User: My target is a copper-binding protein from Pseudomonadaceae, possibly just one domain of it: MSGMNMGDTTKEPAQVQAQTATASGTVKAVDPAKGTVTISHGAVPSLKWPAMTMAFAASQEQLESVEVGEKVTFEFKAEGMNASILNITKAE

My starting binder is this nanobody: QLQLQESGPGLVKPSETLSLTCTVSGGYVTVRDSVNGWIRQPPGKGLEWIGHIFYTGSTYYEPSLENRVTISVDTSKNQFSLKLSSVTAADTAVYYCARKDFIYGVEHRGQGTLVTVSS

The predicted pose of the binder on its target:
């Protein structure tokens, strides 16, 4: 049950080994009701992820710490097709 | 109305390759900022993620399966596929195809198809 995006609670999540990684990008949206931050981020080579725009699950505290348009560096946990913010800070 | 439907043989012999196709309707198989992928549920166990293919064509597979898995897309048929080589009885499961639209955080999942590995 942990690790699911807020808006995807009706389906049982797949069991998967979590992997962590870091990325940088620009905040495109913050959705406190869904508990997500949308980031246009660069590639994540360790996970073979391309550059893309993606919603990440985040705590309310994390959502309050960022603004649309802000450049950020963040660490996240990937569990299959799901991802959540571990920490996120302004990059400049 | 995006819908996903699995198809393929329900019985595969040990050491052979499991091959499944997912037909996408109500939308395109390749859409920016999305992945198409496969998950499975072995008898009496939870769902296991197998891997997915990004809209760019880049793939990401469960590390324990990586050497045996290929996921690919056929845009002309609006389909994506799974090939899992060298199967054993441990690969018997209900297989689901899935699509994750990352901007909206929405997952679409097919009905599932049972594949039994047996001689």
């Amino acid at each position: 049950m942990s690790g699911m995006n807020m808006g995807d609670t009706t389906k049982e999540p797949a069991q998967v080994q979590a992997q962590t990684a870091t990325a940088s990008g620009t905040v495109k949206a913050v959705d406190p009701a869904k508990g997500t931050v949308t980031i246009s981020h660069g590639a994540v080579p360790s996970l073979k992820w391309p550059a893309m725009t993606m919603a990440f699950a985040a705590s309310q505290e994390q959502l309050e710490s960022v603004e649309v348009g802000e450049k950020v560096t963040f660490e996240f946990k990937a569990e299959g097709m799901n991802a959540s913010i571990l920490n996120i800070t302004k990059a400049e | 109305q995006l819908q996903l439907q699995e198809s393929g043989p329900g019985l595969v012999k040990p050491s052979e390759t499991l091959s499944l196709t997912c037909t996408v309707s109500g939308g395109y198989v390749t859409v920016r900022d999305s992945v198409n992928g496969w998950i499975r549920q072995p008898p009496g166990k939870g769902l296991e993620w197998i891997g997915h293919i990004f809209y760019t064509g880049s793939t990401y597979y469960e590390p324990s399966l990586e050497n045996r898995v290929t996921i690919s897309v056929d845009t002309s048929k609006n389909q994506f596929s799974l090939k899992l080589s060298s199967v054993t009885a441990a690969d018997t499961a209900v297989y689901y195809c899935a699509r994750k639209d990352f901007i909206y955080g929405v997952e679409h999942r097919g009905q599932g198809t049972l594949v039994t590995v047996s001689s």

Where does it sit?

Model: Every structure and binding verdict here comes from computation, with no experiment behind it. Numbering is sequential along each chain, not by an antibody scheme.

The binder's CDR2 lies along target residues L47 to M52, with its F54 against target W49, P50 and M52. In CDR1, D33 hydrogen-bonds to the backbone of target T53. In CDR3, K100 meets target M81 and N82, while F102 rests on target M52 and M54. Each trial makes swaps in the best binder so far, the template.

User: What does D33N/F54H/G105N do to complex formation?

Model: It is predicted to be strongly disfavoured. The swaps alter the CDR1 contact with target T53, the CDR2 ring on target W49, P50 and M52, and a CDR3 glycine with no steady partner. The variant cannot be placed reliably, so its contacts offer no explanation.

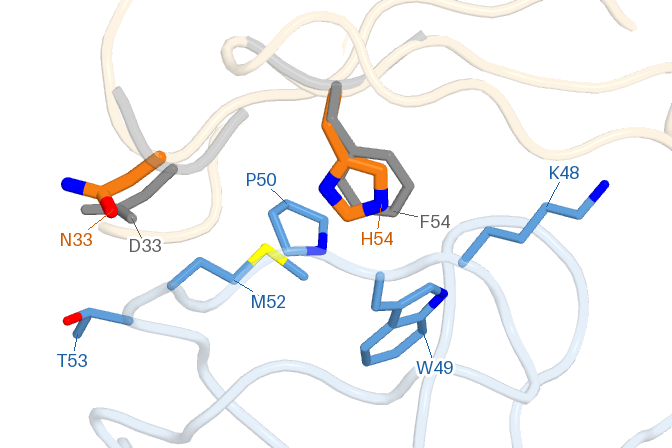
F54H and D33N laid onto the template's pose near target W49, P50 and T53, with old side chains gray, new ones orange and target residues blue. The close-ups each come from a single predicted structure, whose polar contacts are dashed; a bond that most other predictions lack is treated as absent in the text.

User: Would D33N/F54H raise or lower binding?

Model: It is expected to lower it sharply, again with no dependable pose. The loss therefore does not require G105N. Removing a charge and making a packing ring more polar could both contribute.

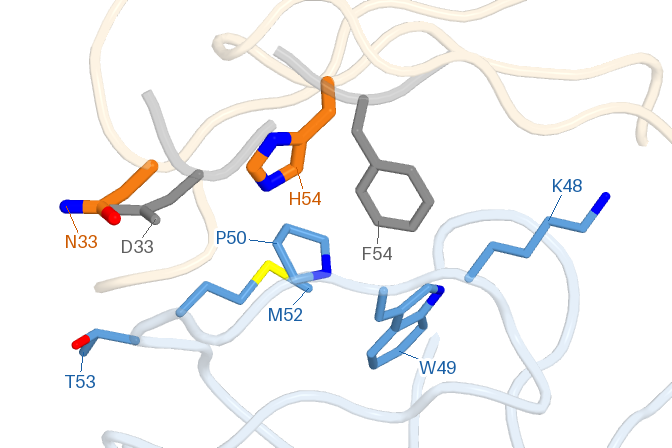
F54H and D33N near target W49, P50, M52 and T53.

User: Is D33Y a favourable swap?

Model: No, it is predicted to be unfavourable. Tyrosine still touches target T53 but loses aspartate's hydrogen bond to its backbone, and binder Y55 loses its bond to target A51. The ring may be too bulky to preserve the local fit.

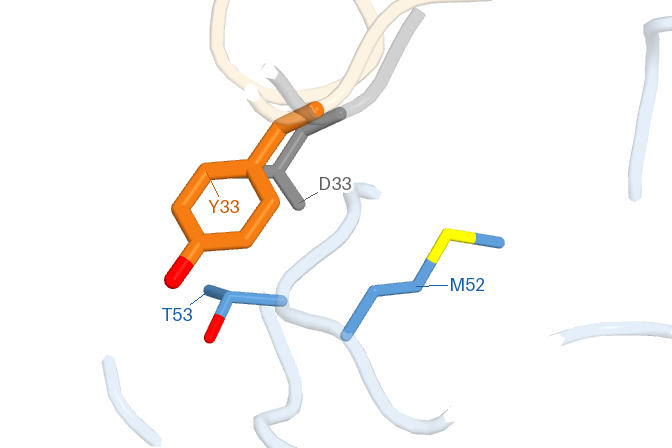
D33Y beside target M52 and T53.

User: Which binds more tightly, F54Y/K100N or the template?

Model: The template, by a wide predicted margin. No reliable pose emerges. Tyrosine may push a hydroxyl into a nonpolar patch, and asparagine may be too short for lysine's hydrogen bonds to target M81 and N82.

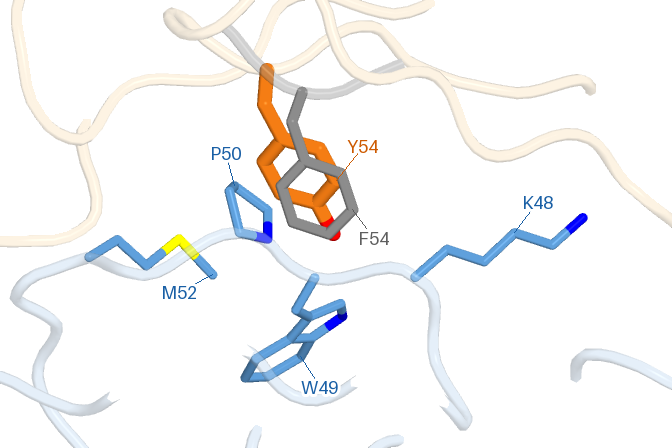
F54Y near target W49, P50 and M52.

User: How does F54Y/Y60A/K100S affect complex formation?

Model: The prediction goes heavily against it. Besides altering positions 54 and 100, it removes the CDR2 tyrosine that bonds to target Q19 and lies against target L47 and W49. Without a trustworthy pose, the cause stays open.

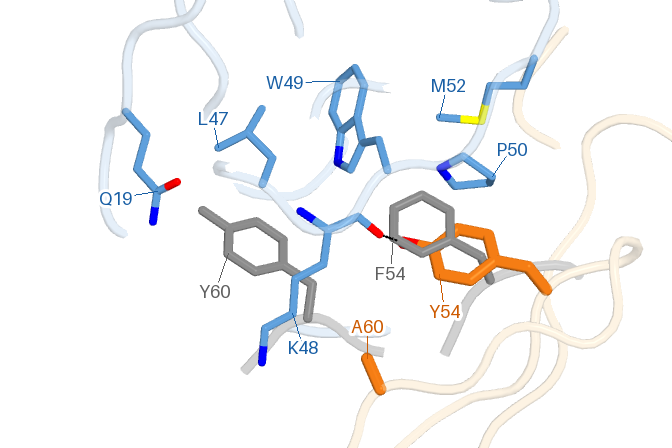
F54Y and Y60A near target Q19, L47, W49 and P50.

User: Does D33N alone move binding up or down?

Model: Down, in the prediction. Asparagine keeps the hydrogen bond to target T53 but loses the packing there, while the backbone of binder Y104 gains a bond to target K34. Aspartate's charge or exact fit may matter. D33N/F54H fares much worse, suggesting that F54H adds its own cost.

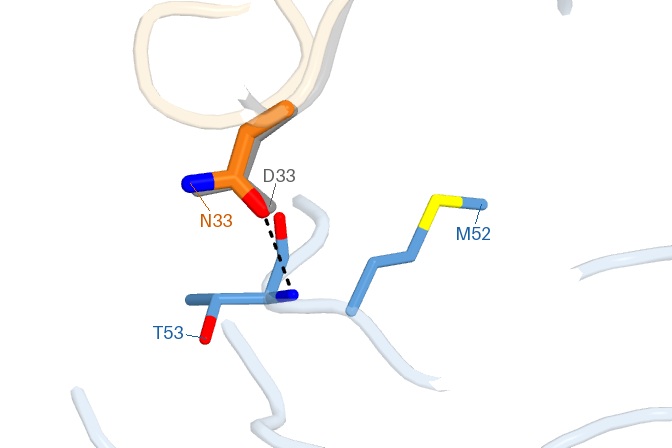
D33N beside target M52 and T53.

User: Is H52N favourable for binding?

Model: It is predicted to be neutral, so the template stays. This CDR2 position trades packing against target M81 for a hydrogen bond to the backbone of target G80, and binder R109 reaches target T10. Gains and losses may cancel.

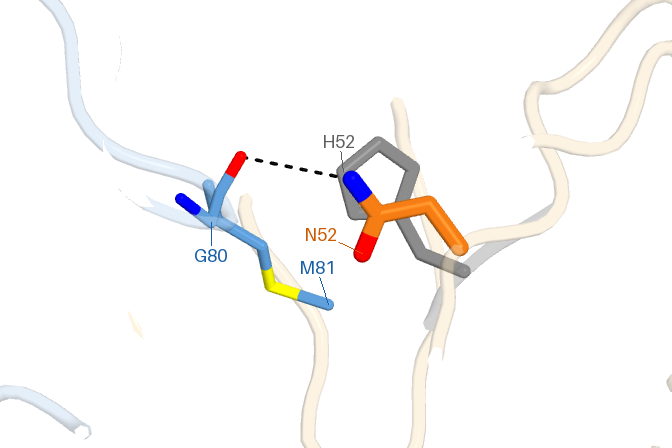
H52N beside target G80 and M81.

User: Compare G105N with the template: which binds more tightly?

Model: G105N is predicted to, and it becomes the template. Where the CDR3 glycine has no steady contact, asparagine just grazes target T36 and A55. That hardly explains the gain, though replacing a flexible glycine might steady the loop.

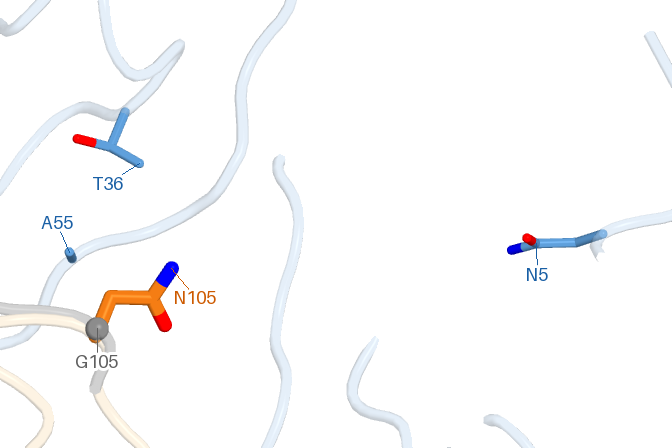
G105N near target N5, T36 and A55.

User: Predict the effect of Y60L/F102I on complex formation.

Model: It is computed to be strongly disfavoured, with no credible pose. Leucine cannot make tyrosine's hydrogen bond to target Q19, and isoleucine may cover target M52 and M54 less well than a flat ring. Either could be responsible.

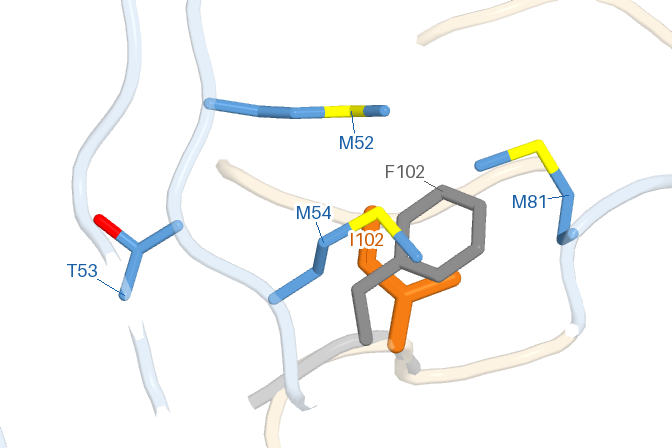
F102I near target M52, M54 and M81.

User: Would F54V/T56V strengthen or weaken binding?

Model: It is expected to weaken it greatly, and the variant's placement is uncertain. Both original CDR2 residues touch target P50. Valine is nonpolar but probably too short to span target W49, P50 and M52 as phenylalanine does, although T56V may also contribute.

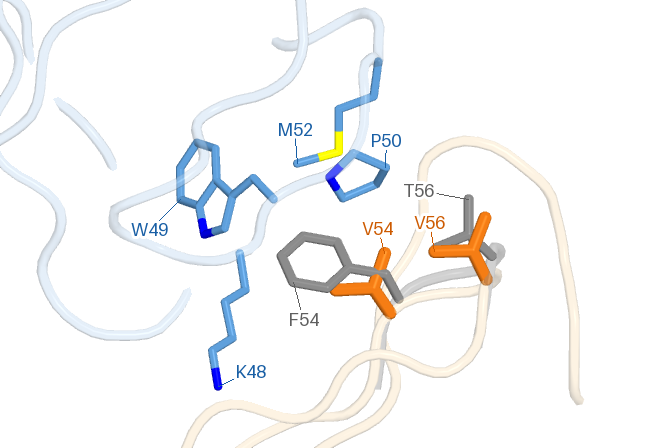
F54V and T56V near target W49, P50 and M52.

User: Is D33T/Y60L a favourable change?

Model: No, it is modelled as unfavourable. Threonine loses hold of target M52 and T53, while leucine keeps target K48 but gives up Q19 and L47. The pose shifts, bringing binder F54 onto target M81 and taking binder K100 off it. The lost hydrogen bonds may help position the binder.

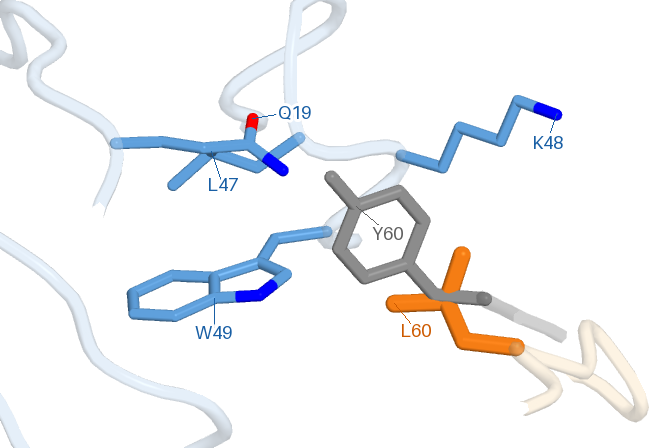
Y60L near target Q19, L47, K48 and W49.

User: Which is the tighter binder, F54L/T56E/Y60A or the template?

Model: The template is predicted to be. Leucine retains target W49 and P50 but misses M52, glutamate still touches target P50, and alanine keeps none of tyrosine's contacts. Reduced coverage by CDR2 is a plausible cause.

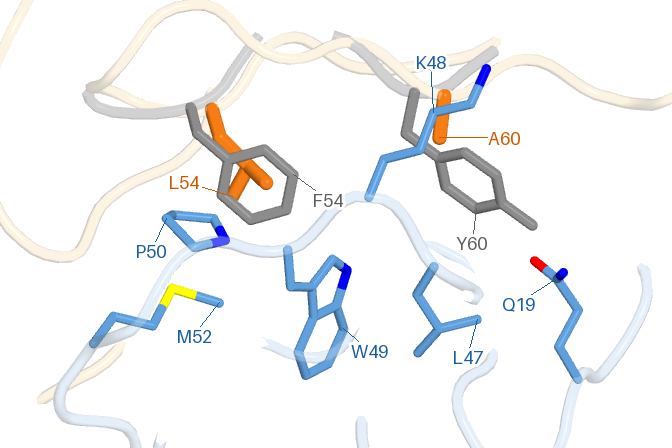
F54L and Y60A near target Q19, W49, P50 and M52.

User: What happens to complex formation with H52A?

Model: It is predicted to be about unaffected, and the swap is not kept. Alanine still touches target M81, and a shifted pose brings binder F54 and Y60 against it too. That may offset losses in CDR3, including the backbone bond from F102 to target A55.

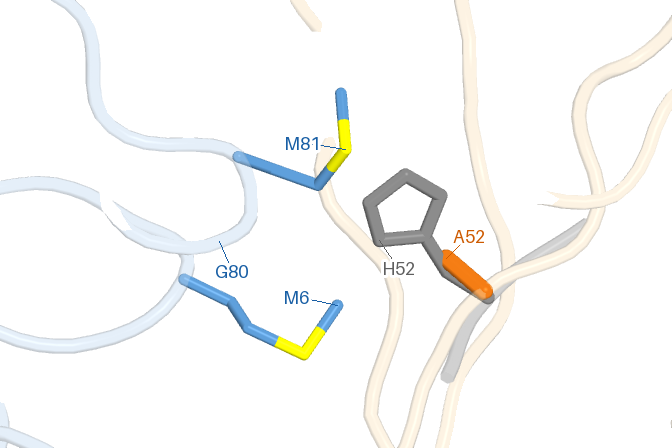
H52A near target M6, G80 and M81.

User: Would R32E raise or lower binding?

Model: Neither; predicted binding hardly moves, and the template stays. Neither side chain at this CDR1 position makes steady contact with the target, which probably explains why reversing the charge is tolerated.

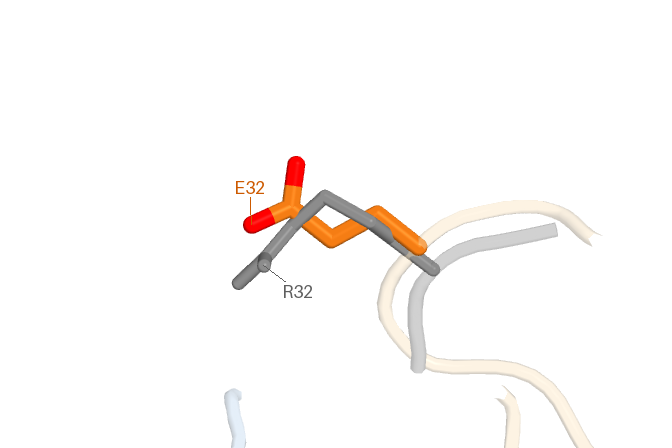
R32E, with no target residue close enough to draw.

User: Is Y55F/K100L/H108Q favourable?

Model: It is computed to be neutral and is not carried forward. Phenylalanine loses the hydrogen bond to target A51 but stays against M52. Leucine loses the bonds to target M81 and N82 but still lies against M81. Position 108 in CDR3 has no steady partner either way. The pose shifts, with binder F54 joining target M81 as V35 leaves it. Packing may matter more here than those hydrogen bonds.

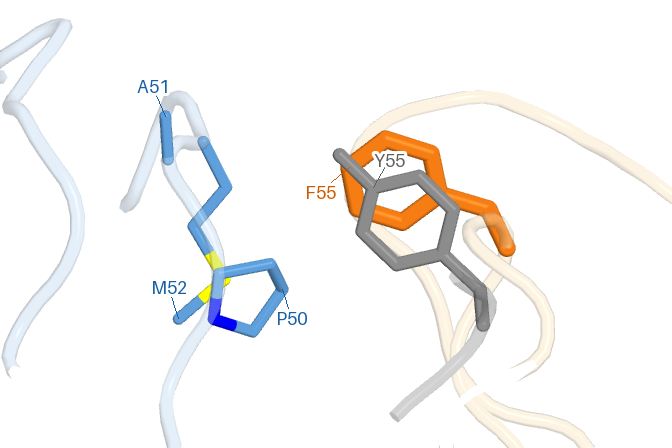
Y55F near target P50, A51 and M52.

User: Between A98V and the template, which binds more tightly?

Model: They look equivalent in the prediction, so the template stays. At the base of CDR3, valine turns a glancing contact with target M81 into fuller packing, apparently without adding much.

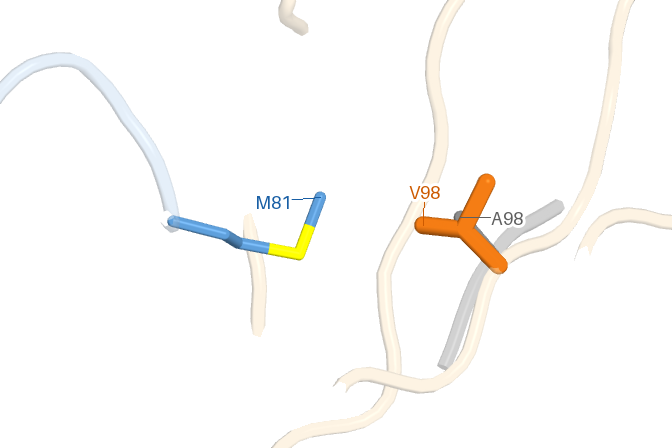
A98V beside target M81.

User: Predict how F54E/Y55I/K100W affects complex formation.

Model: It is predicted to be strongly disfavoured. The binder adopts a different pose: glutamate sits by target M81, tryptophan by target P50, and isoleucine has no steady partner. A charge probably suits the target's W49, P50 and M52 patch poorly, but no swap is isolated.

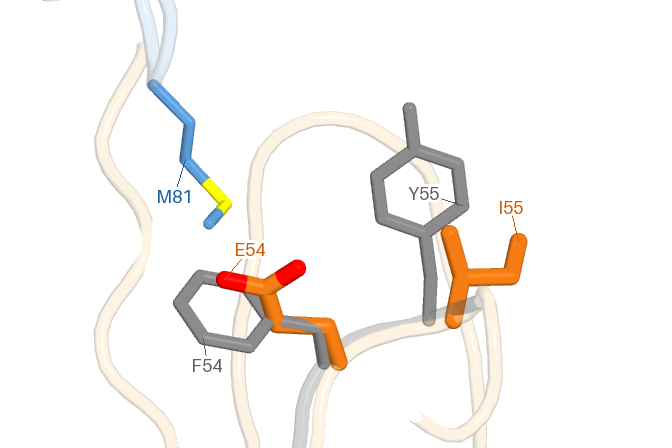
F54E and Y55I near target M81, with the old binder laid onto the new pose.

User: Would I103E/E107Y raise or lower binding?

Model: It is expected to raise it, and both CDR3 swaps enter the template. Glutamate keeps isoleucine's contact with target T53. Position 107 goes from brushing target M81 to lying against K11, E12 and M81. Binder K100 gains a salt bridge to target E12, and framework I39 and W49 meet target P13, while binder L47 lets go of target A14 and Q15. The added contacts may help, but neither swap can take sole credit.

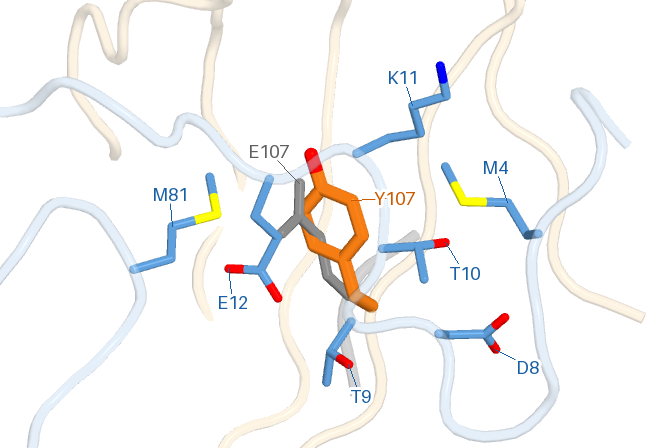
E107Y near target T10, K11, E12 and M81.

User: Is V35A/V106K/Y107E a favourable change?

Model: Yes, it is predicted to be strongly favourable, and it becomes the template. Yet none of the new side chains steadily touches the target. Position 35 in CDR1 loses target M81, position 106 remains free, and position 107, back to glutamate, gives up tyrosine's packing. The framework leaves target P13: binder I39 and L47 settle on target A14, and L47 regains its backbone bond to target Q15. The benefit may be indirect, as the contacts do not explain its size.

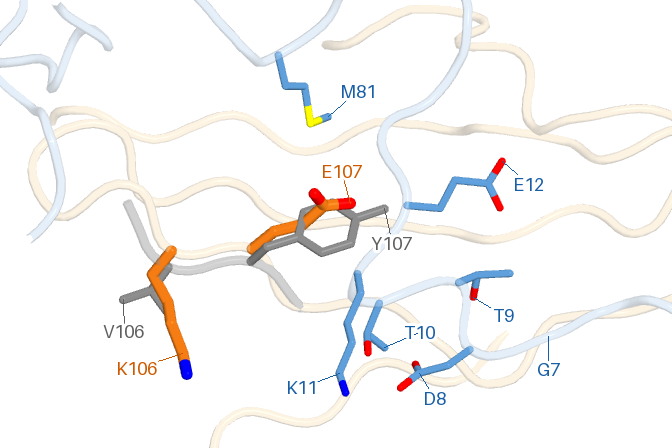
Y107E and V106K near target D8, K11, E12 and M81.

User: Which design is best overall?

Model: The one carrying V35A/I103E/G105N/V106K, which is predicted to bind far better than the start and has a confidently modelled interface: QLQLQESGPGLVKPSETLSLTCTVSGGYVTVRDSANGWIRQPPGKGLEWIGHIFYTGSTYYEPSLENRVTISVDTSKNQFSLKLSSVTAADTAVYYCARKDFEYNKEHRGQGTLVTVSS

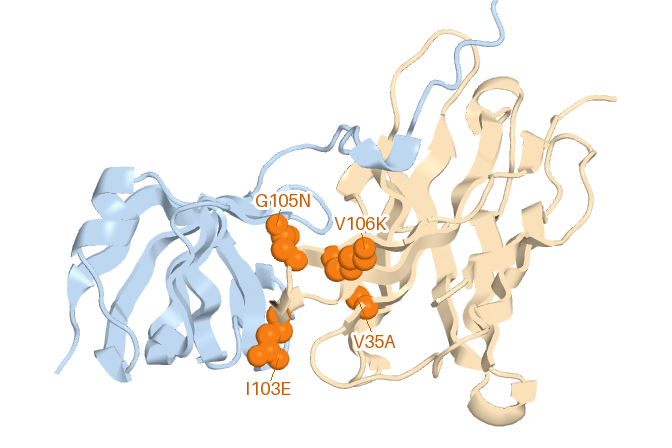
The whole final complex, with the target pale blue, the binder pale orange and side chains that differ from the start as orange spheres.

User: What does this target want from a binder?

Model: The predictions favour aromatic rings over its nonpolar surface: binder F54 on target W49, P50 and M52, binder F102 on target M52, M54 and M81, and binder Y60 on target W49 with a hydrogen bond to Q19. That evidence comes from combined swaps. At binder position 33, facing target T53, they prefer aspartate to asparagine or tyrosine.

They also favour asparagine over glycine at binder position 105, while A35, E103 and K106 are supported only in combination. The best model pairs backbones too, linking binder L47 and W49 to target Q15, and binder F102 and E103 to target A55 and T53.

Around target M81 there is more freedom: binder position 52 accepts asparagine or alanine, 98 accepts valine, and 100 accepts leucine alongside Y55F/H108Q. What the predictions discourage is replacing binder D33, or any of the tried combinations that shrink the rings at 54, 60 and 102 or make position 54 more polar.